# Side-chain changes in a minibinder against a Triparma ADF-H protein

The starting design was a helical minibinder of 73 residues, sitting with its first helix against an ADF-H domain-containing protein from Triparma.

Target sequence: MEQQQDNHTKTGGEKLVDNNKVAALPTAESITADITTTFNNLKLRRKHKYMVFKLAADESGTVEIEKLGDPKATQDEFLSSLPNSDCRFAIYDYDYKSTDGRPQSKLWFISWLPDNSTPHNMMAYSAAKGVFRDRFTGVFDLMAKKIEDVEVALGLRKEEEEESSSDFEDD

Starting binder: QFLSRKERLDRLYRLFRQINDILFRKVGFIDLQGLLNYDPEKIENEKDREEFIRKHKEFKALLKEMKEEEAQQ

A model of the two together, with the target as the first chain:
């Protein structure tokens, strides 16, 4: 009794895109081995200051690395990598000092979902987030819709005063 | 009443954005699974809660319909 099961699906390569599918609901299973390796280099060896990720335009649900930050990359370089009207995921290695003055590092997993993004783009990233996020250990979630949200998380901006939602426009 | 599949996709995406806008003001971004399971009792403003419930129900129904259509091919 010998059972050989070949469940190996090819990773990467060309996928058939069907325009008649619900493209905003990708299954983000195609996390490439180089993303995992690159994250480990960032986390364990500090070879990258940040990673920026983009969903593939073919609506396959594939996540690709769009940009890698040099270890000496500035925070301004990272902020400039976040487009005003498109969504991204990012991982940022944030250095800070704890309350007792010791140097510390915190890995942000950033969901960049700017207000100017299209509903399709926003839903695609929202659908991919659960599966994609779960592949990274030791990270903290940041959800940002404007650059100020990122600046606060990176220590470049003080937290804004709490608002009781009075500037929401009515019908 | 009869909408093409493309028109239903556009409507699905607009409903997603509208629901997310309601939640975003108070809780920030919620991923799709969180949005699908969000408890309307956590929405304090009654007008927003009523709008959420109505749109959320339509969104879930449309999403289910369209995913079932894909599974039948």
């Amino acid at each position: 009794m010998e059972q050989q099961q070949d469940n190996h699906t090819k990773t990467g390569g060309e996928k058939l895109v069907d325009n008649n599918k619900v493209a905003a609901l990708p299954t983000a299973e195609s996390i490439t081995a180089d993303i995992t390796t690159t994250f480990n280099n960032l986390k364990l060896r500090r070879k990258h200051k940040y990673m920026v990720f983009k969903l593939a335009a073919d609506e396959s649900g594939t996540v690709e690395i769009e940009k890698l930050g040099d270890p000496k990359a500035t925070q301004d370089e990272f902020l400039s990598s976040l487009p005003n009207s498109d969504c991204r995921f990012a991982i940022y290695d944030y250095d800070y000092k704890s309350t007792d003055g010791r140097p510390q590092s915190k890995l942000w997993f950033i969901s960049w979902l700017p207000d100017n993004s299209t509903p399709h783009n926003m839903m695609a990233y929202s659908a991919a987030k659960g599966v994609f996020r779960d592949r990274f250990t030791g990270v903290f979630d940041l959800m940002a819709k404007k650059i100020e949200d990122v600046e606060v998380a990176l220590g470049l901006r003080k937290e804004e005063e709490e608002e009781s939602s009075s500037d929401f426009e009515d019908d | 009443q009869f909408l093409s599949r493309k028109e239903r996709l556009d409507r699905l995406y607009r409903l997603f954005r509208q629901i997310n806008d309601i939640l975003f003001r108070k809780v920030g971004f919620i991923d799709l699974q969180g949005l699908l399971n969000y408890d309307p009792e956590k929405i304090e403003n009654e007008k927003d809660r009523e709008e959420f419930i109505r749109k959320h129900k339509e969104f879930k129904a449309l999403l289910k319909e369209m995913k079932e259509e894909e599974a039948q091919q």

In helix 1, the binder's Leu12, Tyr13, Phe16, Arg17 and Asn20 gathered around a target helix bearing Pro119, Met122, Met123 and Ser126. The following binder loop reached target Lys129 and Met143, while Leu32 in helix 2 and Phe59 in helix 3 also met target Met123. Both ends of the binder lay near the target's Lys21 and Val22. All structures and binding outcomes here were computed, not measured.

## Glu70→Gly

The binder was changed by Glu70→Gly, and predicted binding suffered. Near the end of helix 3, the glutamate had rested against target Lys21 and Val22 and hydrogen-bonded to the Val22 backbone. Glycine has no side chain to do this and tends to loosen helices. Either could have mattered, but the variant gave no reliable pose to inspect. The start remained the working design.

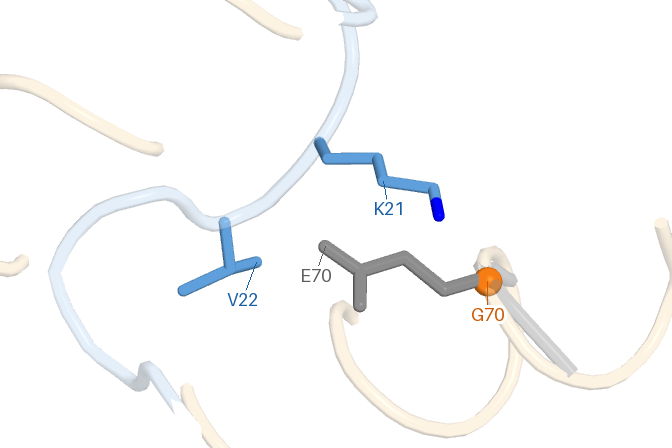
Glu70→Gly laid onto the earlier pose, with the old side chain in gray, the new residue in orange and target Lys21 and Val22 in blue. In every panel, a dashed line is a polar contact in that particular model; some don't hold up in repeat predictions, and the text doesn't count them.

## Leu12→Met/Phe16→Trp/Arg25→Val

Next came Leu12→Met/Phe16→Trp/Arg25→Val, which hurt modelled binding and was dropped. In helix 1, Leu12 had touched target Val22 and Met123, Phe16 had covered target Met122, Met123 and Ser126, and Arg25 had no consistent partner. Tryptophan may have been too large for its space, but the binder could not be placed with confidence, and the changes were not separated.

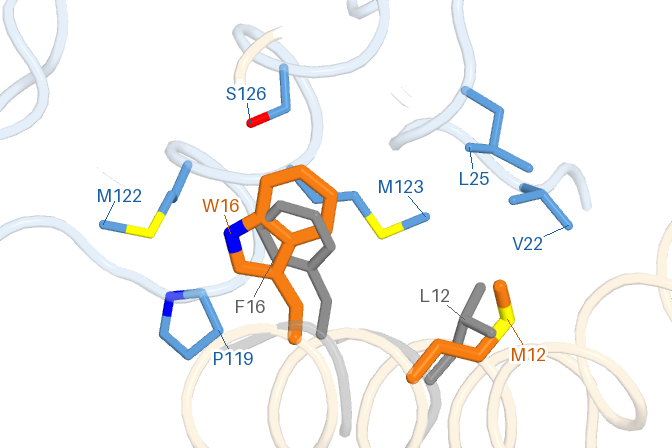
Phe16→Trp and Leu12→Met laid onto the earlier pose, near target Val22, Met122, Met123 and Ser126.

## Asn20→Phe

With Asn20→Phe, predicted affinity rose sharply. The binder's asparagine in helix 1 had reached only target Met122, whereas the ring spanned target Leu113, Met122, Met143 and Lys145. A leucine, two methionines and the carbon chain of a lysine make a greasy surface, which probably suited phenylalanine much better than a small amide. Although binder Phe29 lost touch with target Leu113 and Ser126, this became the working design.

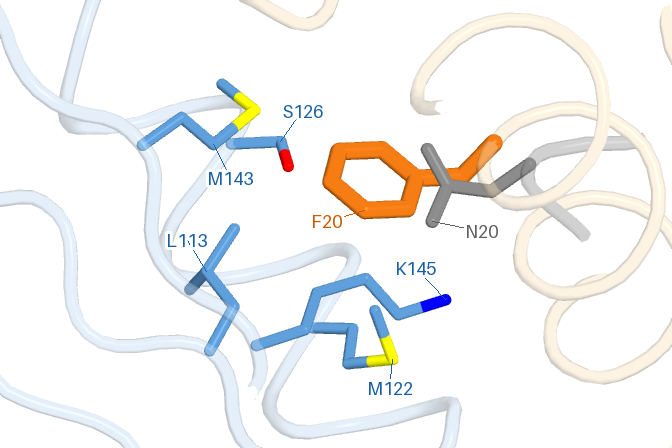
Asn20→Phe among target Leu113, Met122, Met143 and Lys145.

## Phe16→Thr/Phe59→Trp/Glu70→Tyr

Making Phe16→Thr/Phe59→Trp/Glu70→Tyr sent expected binding far down. Both binder phenylalanines had leaned on target Met123, and Glu70 had bonded to the target's Val22 backbone. Threonine would cover less of the target helix than a ring, and tryptophan might crowd it. With no trustworthy pose, the blame could not be assigned, and none of the changes was kept.

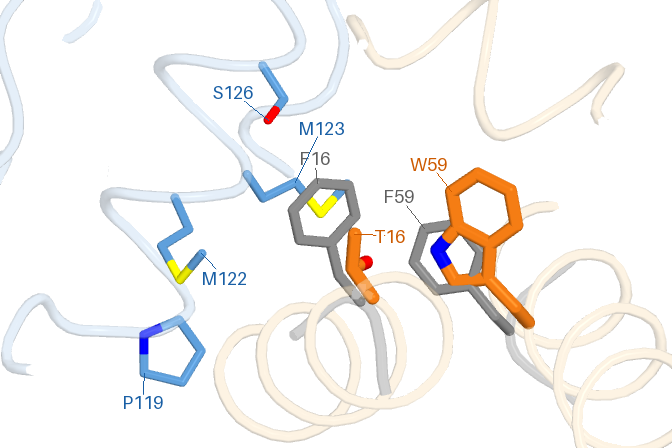
Phe16→Thr and Phe59→Trp laid onto the earlier pose, beside target Met122, Met123 and Ser126.

## Arg17→Lys/Phe29→Asn/Leu63→Tyr

Binding-wise, the Arg17→Lys/Phe29→Asn/Leu63→Tyr variant was predicted to be improved. Lys17 in helix 1 kept arginine's contacts with target Pro119 and Met122 and its bond to the Asp115 backbone, but not the one to Ser117. In the loop, Phe29 had lain against target Lys129 and Asp141; asparagine stayed by this charged pair and hydrogen-bonded to Lys129. In helix 3, Tyr63 reached target Leu25 and Met123, where leucine had touched Val22.

The polar match in the loop and the extra cover on Met123 were both plausible contributors, though neither was isolated. Binder Arg5 and Leu9 lost contacts around target Asn20 and Lys21. All three changes were carried forward.

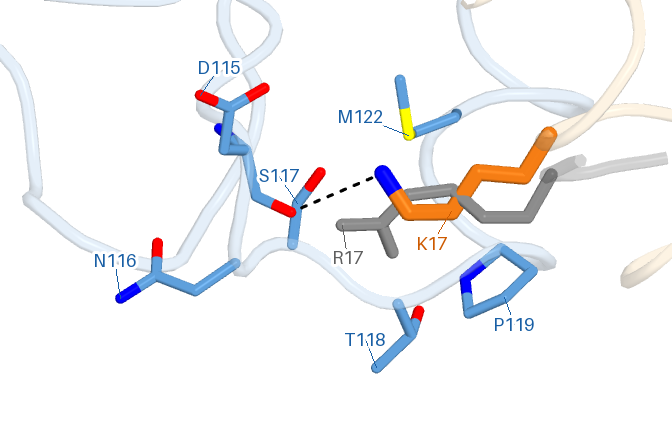
Arg17→Lys beside target Asp115, Ser117, Pro119 and Met122.

## Leu12→Phe/Gly28→Tyr/Asp31→Leu

Versus the working design, Leu12→Phe/Gly28→Tyr/Asp31→Leu was computed to bind far worse. Leu12 had sat against target Met123, while in the loop Gly28 had grazed target Met143 and Asp31 had met target Lys129 and Gly130. The changes added bulk and removed a negative charge near a lysine, but no dependable pose emerged to show which mattered. The variant was set aside.

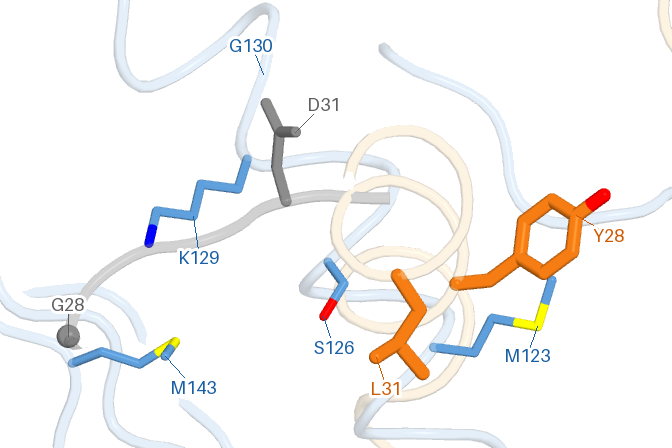
Asp31→Leu and Gly28→Tyr laid onto the earlier pose, near target Lys129, Gly130 and Met143.

## Tyr13→Gln

The binder was changed by Tyr13→Gln, with little net effect on predicted binding. In helix 1, glutamine held on to target Pro119 and His120 but gave up the ring's contacts with Pro26 and Met123. Binder Leu32 also left Met123. In possible compensation, binder Arg5 met target Ala23 and binder Ile30 gained a backbone hydrogen bond with target Lys129. The working design kept Tyr13.

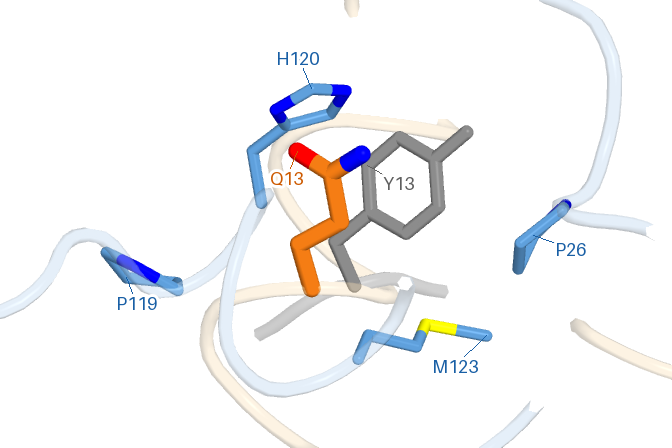
Tyr13→Gln with target Pro26, Pro119, His120 and Met123.

## Phe24→Ala/Asn29→Tyr/Ile30→Val

Consider Phe24→Ala/Asn29→Tyr/Ile30→Val, which weakened modelled binding. Late in helix 1, Phe24 had touched target Met143 and Lys145, and alanine reached only the lysine. In the loop, Tyr29 stayed against target Lys129 and Asp141 without the hydrogen bond, and Val30 lost isoleucine's contact with target Met143, merely brushing Ser126. Uncovering Met143 and losing the bond may both have cost something. The working design stood.

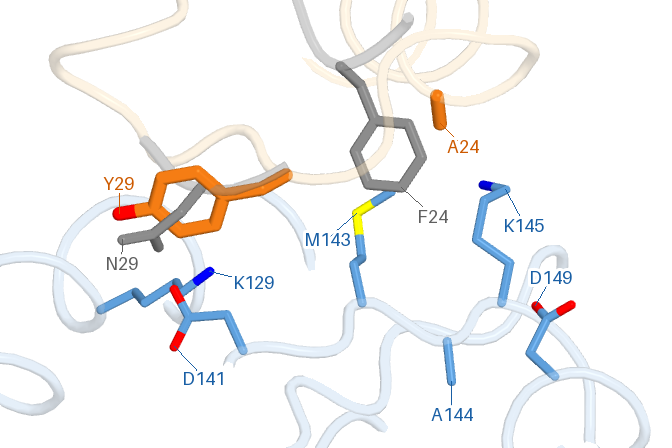
Asn29→Tyr and Phe24→Ala near target Lys129, Asp141, Met143 and Lys145.

## Tyr13→Phe/Phe16→Met/Lys17→Glu

For Tyr13→Phe/Phe16→Met/Lys17→Glu, computed affinity fell steeply, and the binder took a different pose. Phe13 left target Pro119 and His120 for Met122, Met123 and Ser126, the patch binder Phe16 had held. Met16 sat on target Met123, Ser126 and Ala127. Glu17 made no lasting contact, losing lysine's packing and its bond to the target's Asp115 backbone. A negative charge near that aspartate may have helped displace helix 1, though it was never tried alone. Nothing was kept.

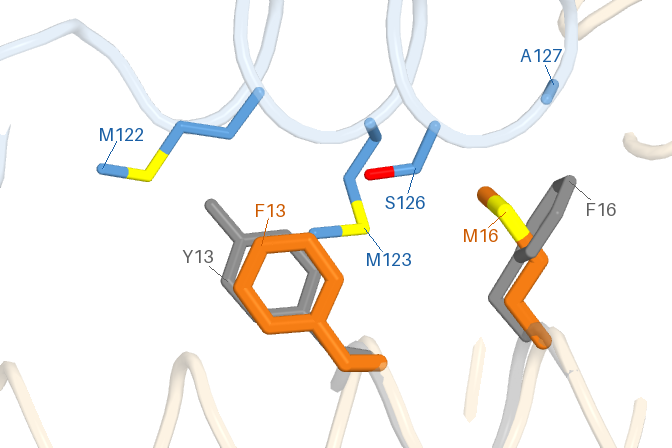
Tyr13→Phe and Phe16→Met by target Met122, Met123, Ser126 and Ala127, with the old binder laid onto the new pose.

## Leu12→Phe

When Leu12→Phe was made alone, predicted binding went down a long way. The ring touched target Met123 as leucine had, but binder Tyr63 lost its own contact with that methionine, suggesting crowding between helices 1 and 3. This change could have been enough to sink the earlier variant that included it. Leu12 stayed.

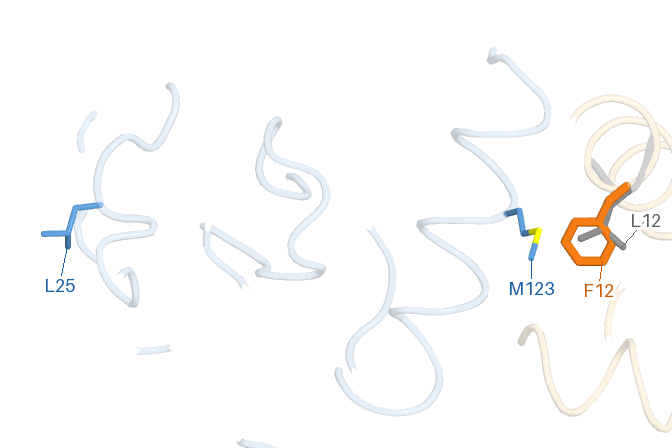
Leu12→Phe beside target Leu25 and Met123.

## Gly28→Tyr

In expected binding, the Gly28→Tyr variant was about unchanged. The loop glycine had skimmed target Met143, and even tyrosine only skimmed Leu142 and Met143, so it probably buried little surface. Binder Arg5 and Leu9 regained contacts around target Asn20 and Lys21, while binder Asp21 lost its salt bridge to target Lys145. Gly28 was retained.

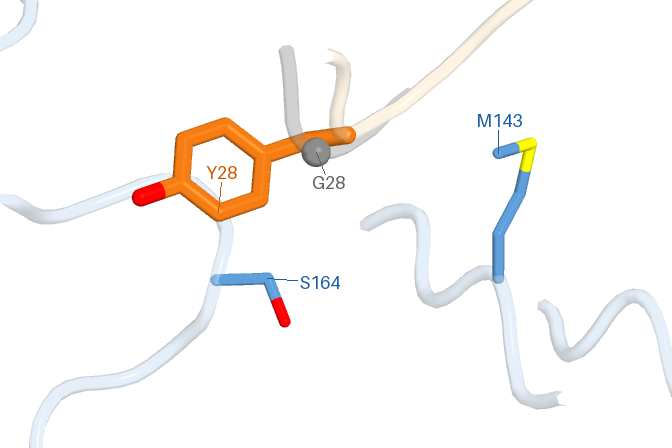
Gly28→Tyr with target Met143 and Ser164.

## Phe16→Tyr

Against the working design, Phe16→Tyr was predicted to bind about equally well. The ring still covered target Met122, Met123 and Ser126 and now hydrogen-bonded to the serine, as did binder Leu32 through a backbone bond. A hydroxyl gives up water to enter an interface, which may have cancelled the benefit. Phe16 stayed.

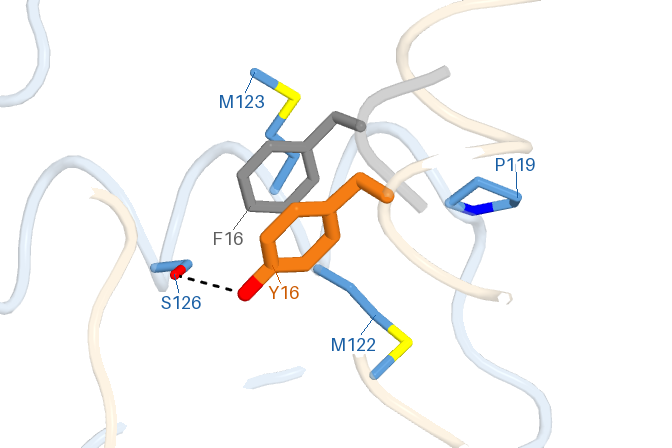
Phe16→Tyr over target Pro119, Met122, Met123 and Ser126.

## Lys26→Val

The binder was changed by Lys26→Val, and modelled binding strengthened. Neither residue, at the end of helix 1, made steady contact with the target, so direct contacts did not explain the gain. Elsewhere, binder Asn29 gained a hydrogen bond to the backbone of target Asp141, and binder Lys17 lost its bond to that of target Asp115. The nearby loop may have settled differently. This became the working design.

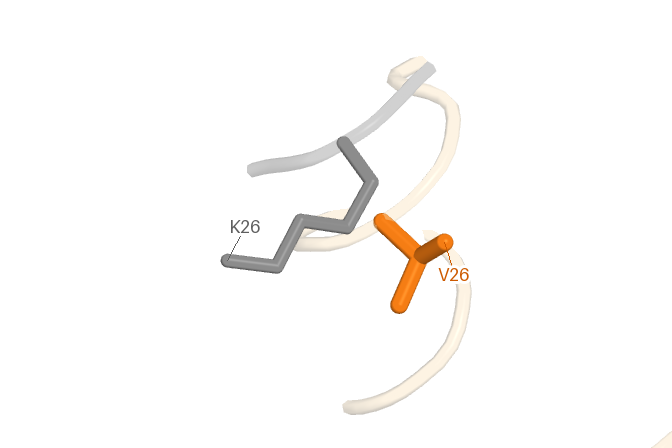
Lys26→Val, with no target residue near enough to draw.

## Asp31→Gly

Then came Asp31→Gly, which did not appreciably alter predicted binding. The loop aspartate had rested on target Lys129, whereas glycine only brushed target Ser126, and the pose shifted. The acid apparently contributed little that the binder could not make up for. The change was not adopted.

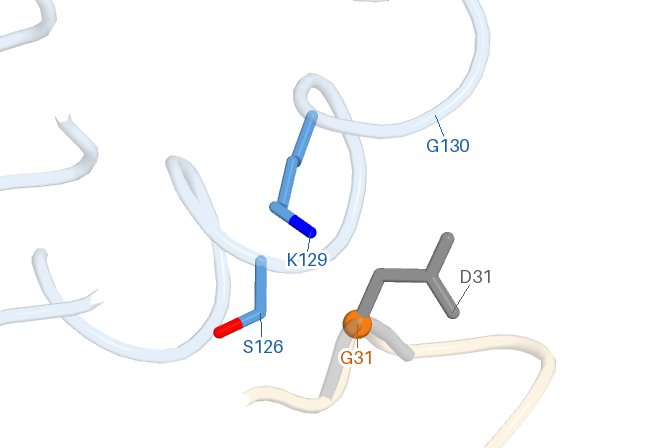
Asp31→Gly near target Ser126, Lys129 and Gly130.

## Asp31→Ser

With Asp31→Ser, computed affinity was essentially flat. Serine preserved the contact with target Lys129 without a charge, and the pose again shifted. Like glycine, it suggested that this loop position did not depend on charge pairing. Asp31 remained.

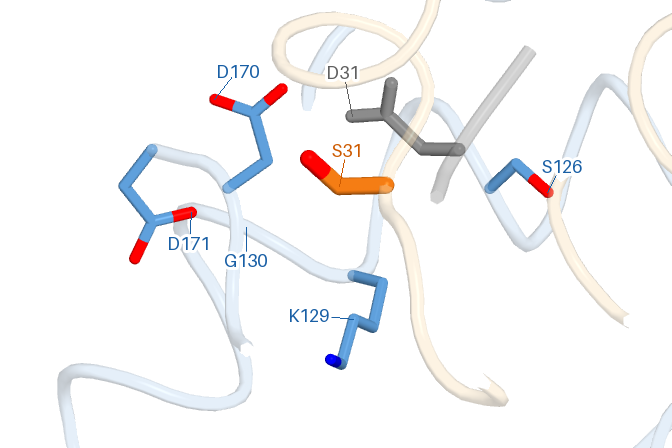
Asp31→Ser near target Ser126, Lys129 and Gly130.

## The final design and what the target wants

The best design overall carried Arg17→Lys/Asn20→Phe/Lys26→Val/Phe29→Asn/Leu63→Tyr. It was predicted to bind far better than the start, with a confidently modelled interface.

Final binder: QFLSRKERLDRLYRLFKQIFDILFRVVGNIDLQGLLNYDPEKIENEKDREEFIRKHKEFKALYKEMKEEEAQQ

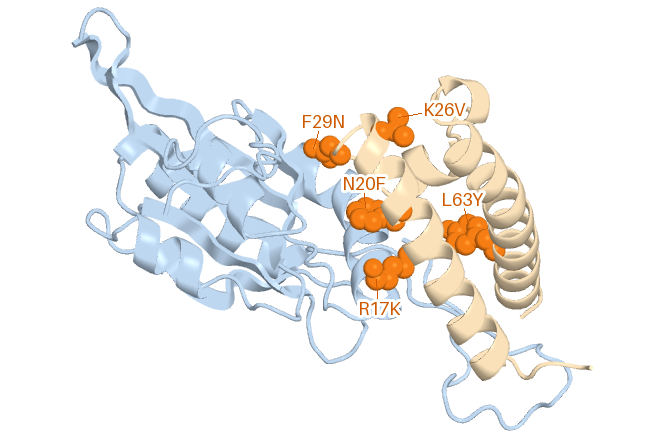
The final complex, with the target in pale blue, the binder in pale orange and side chains that differ from the start as orange spheres.

The predictions favored hydrophobic cover over the target's Met122, Met123 and Met143. The clearest preference was for phenylalanine at binder position 20, bridging target Met122 and Met143, with binder Phe24 alongside. Position 16 accepted phenylalanine or tyrosine. It surrounded target Met123 together with binder Leu12, Tyr13, Leu32, Phe59 and Tyr63, although glutamine served about as well at 13.

At the polar edge, the favored design placed Asn29 where it could hydrogen-bond to target Lys129 and Asp141, and Lys17 beside target Pro119. Those two and Tyr63 were supported only as a group. Valine was preferred to lysine at binder position 26 for unclear reasons, while 28 tolerated tyrosine and 31 tolerated small neutral residues.

The predictions argued most directly against phenylalanine at binder position 12 and glycine at 70. More tentatively, because the changes came in combinations, they disfavored tryptophan, threonine or methionine at 16, an acid at 17, and trimming the side chains at 24 and 30 that had covered target Met143.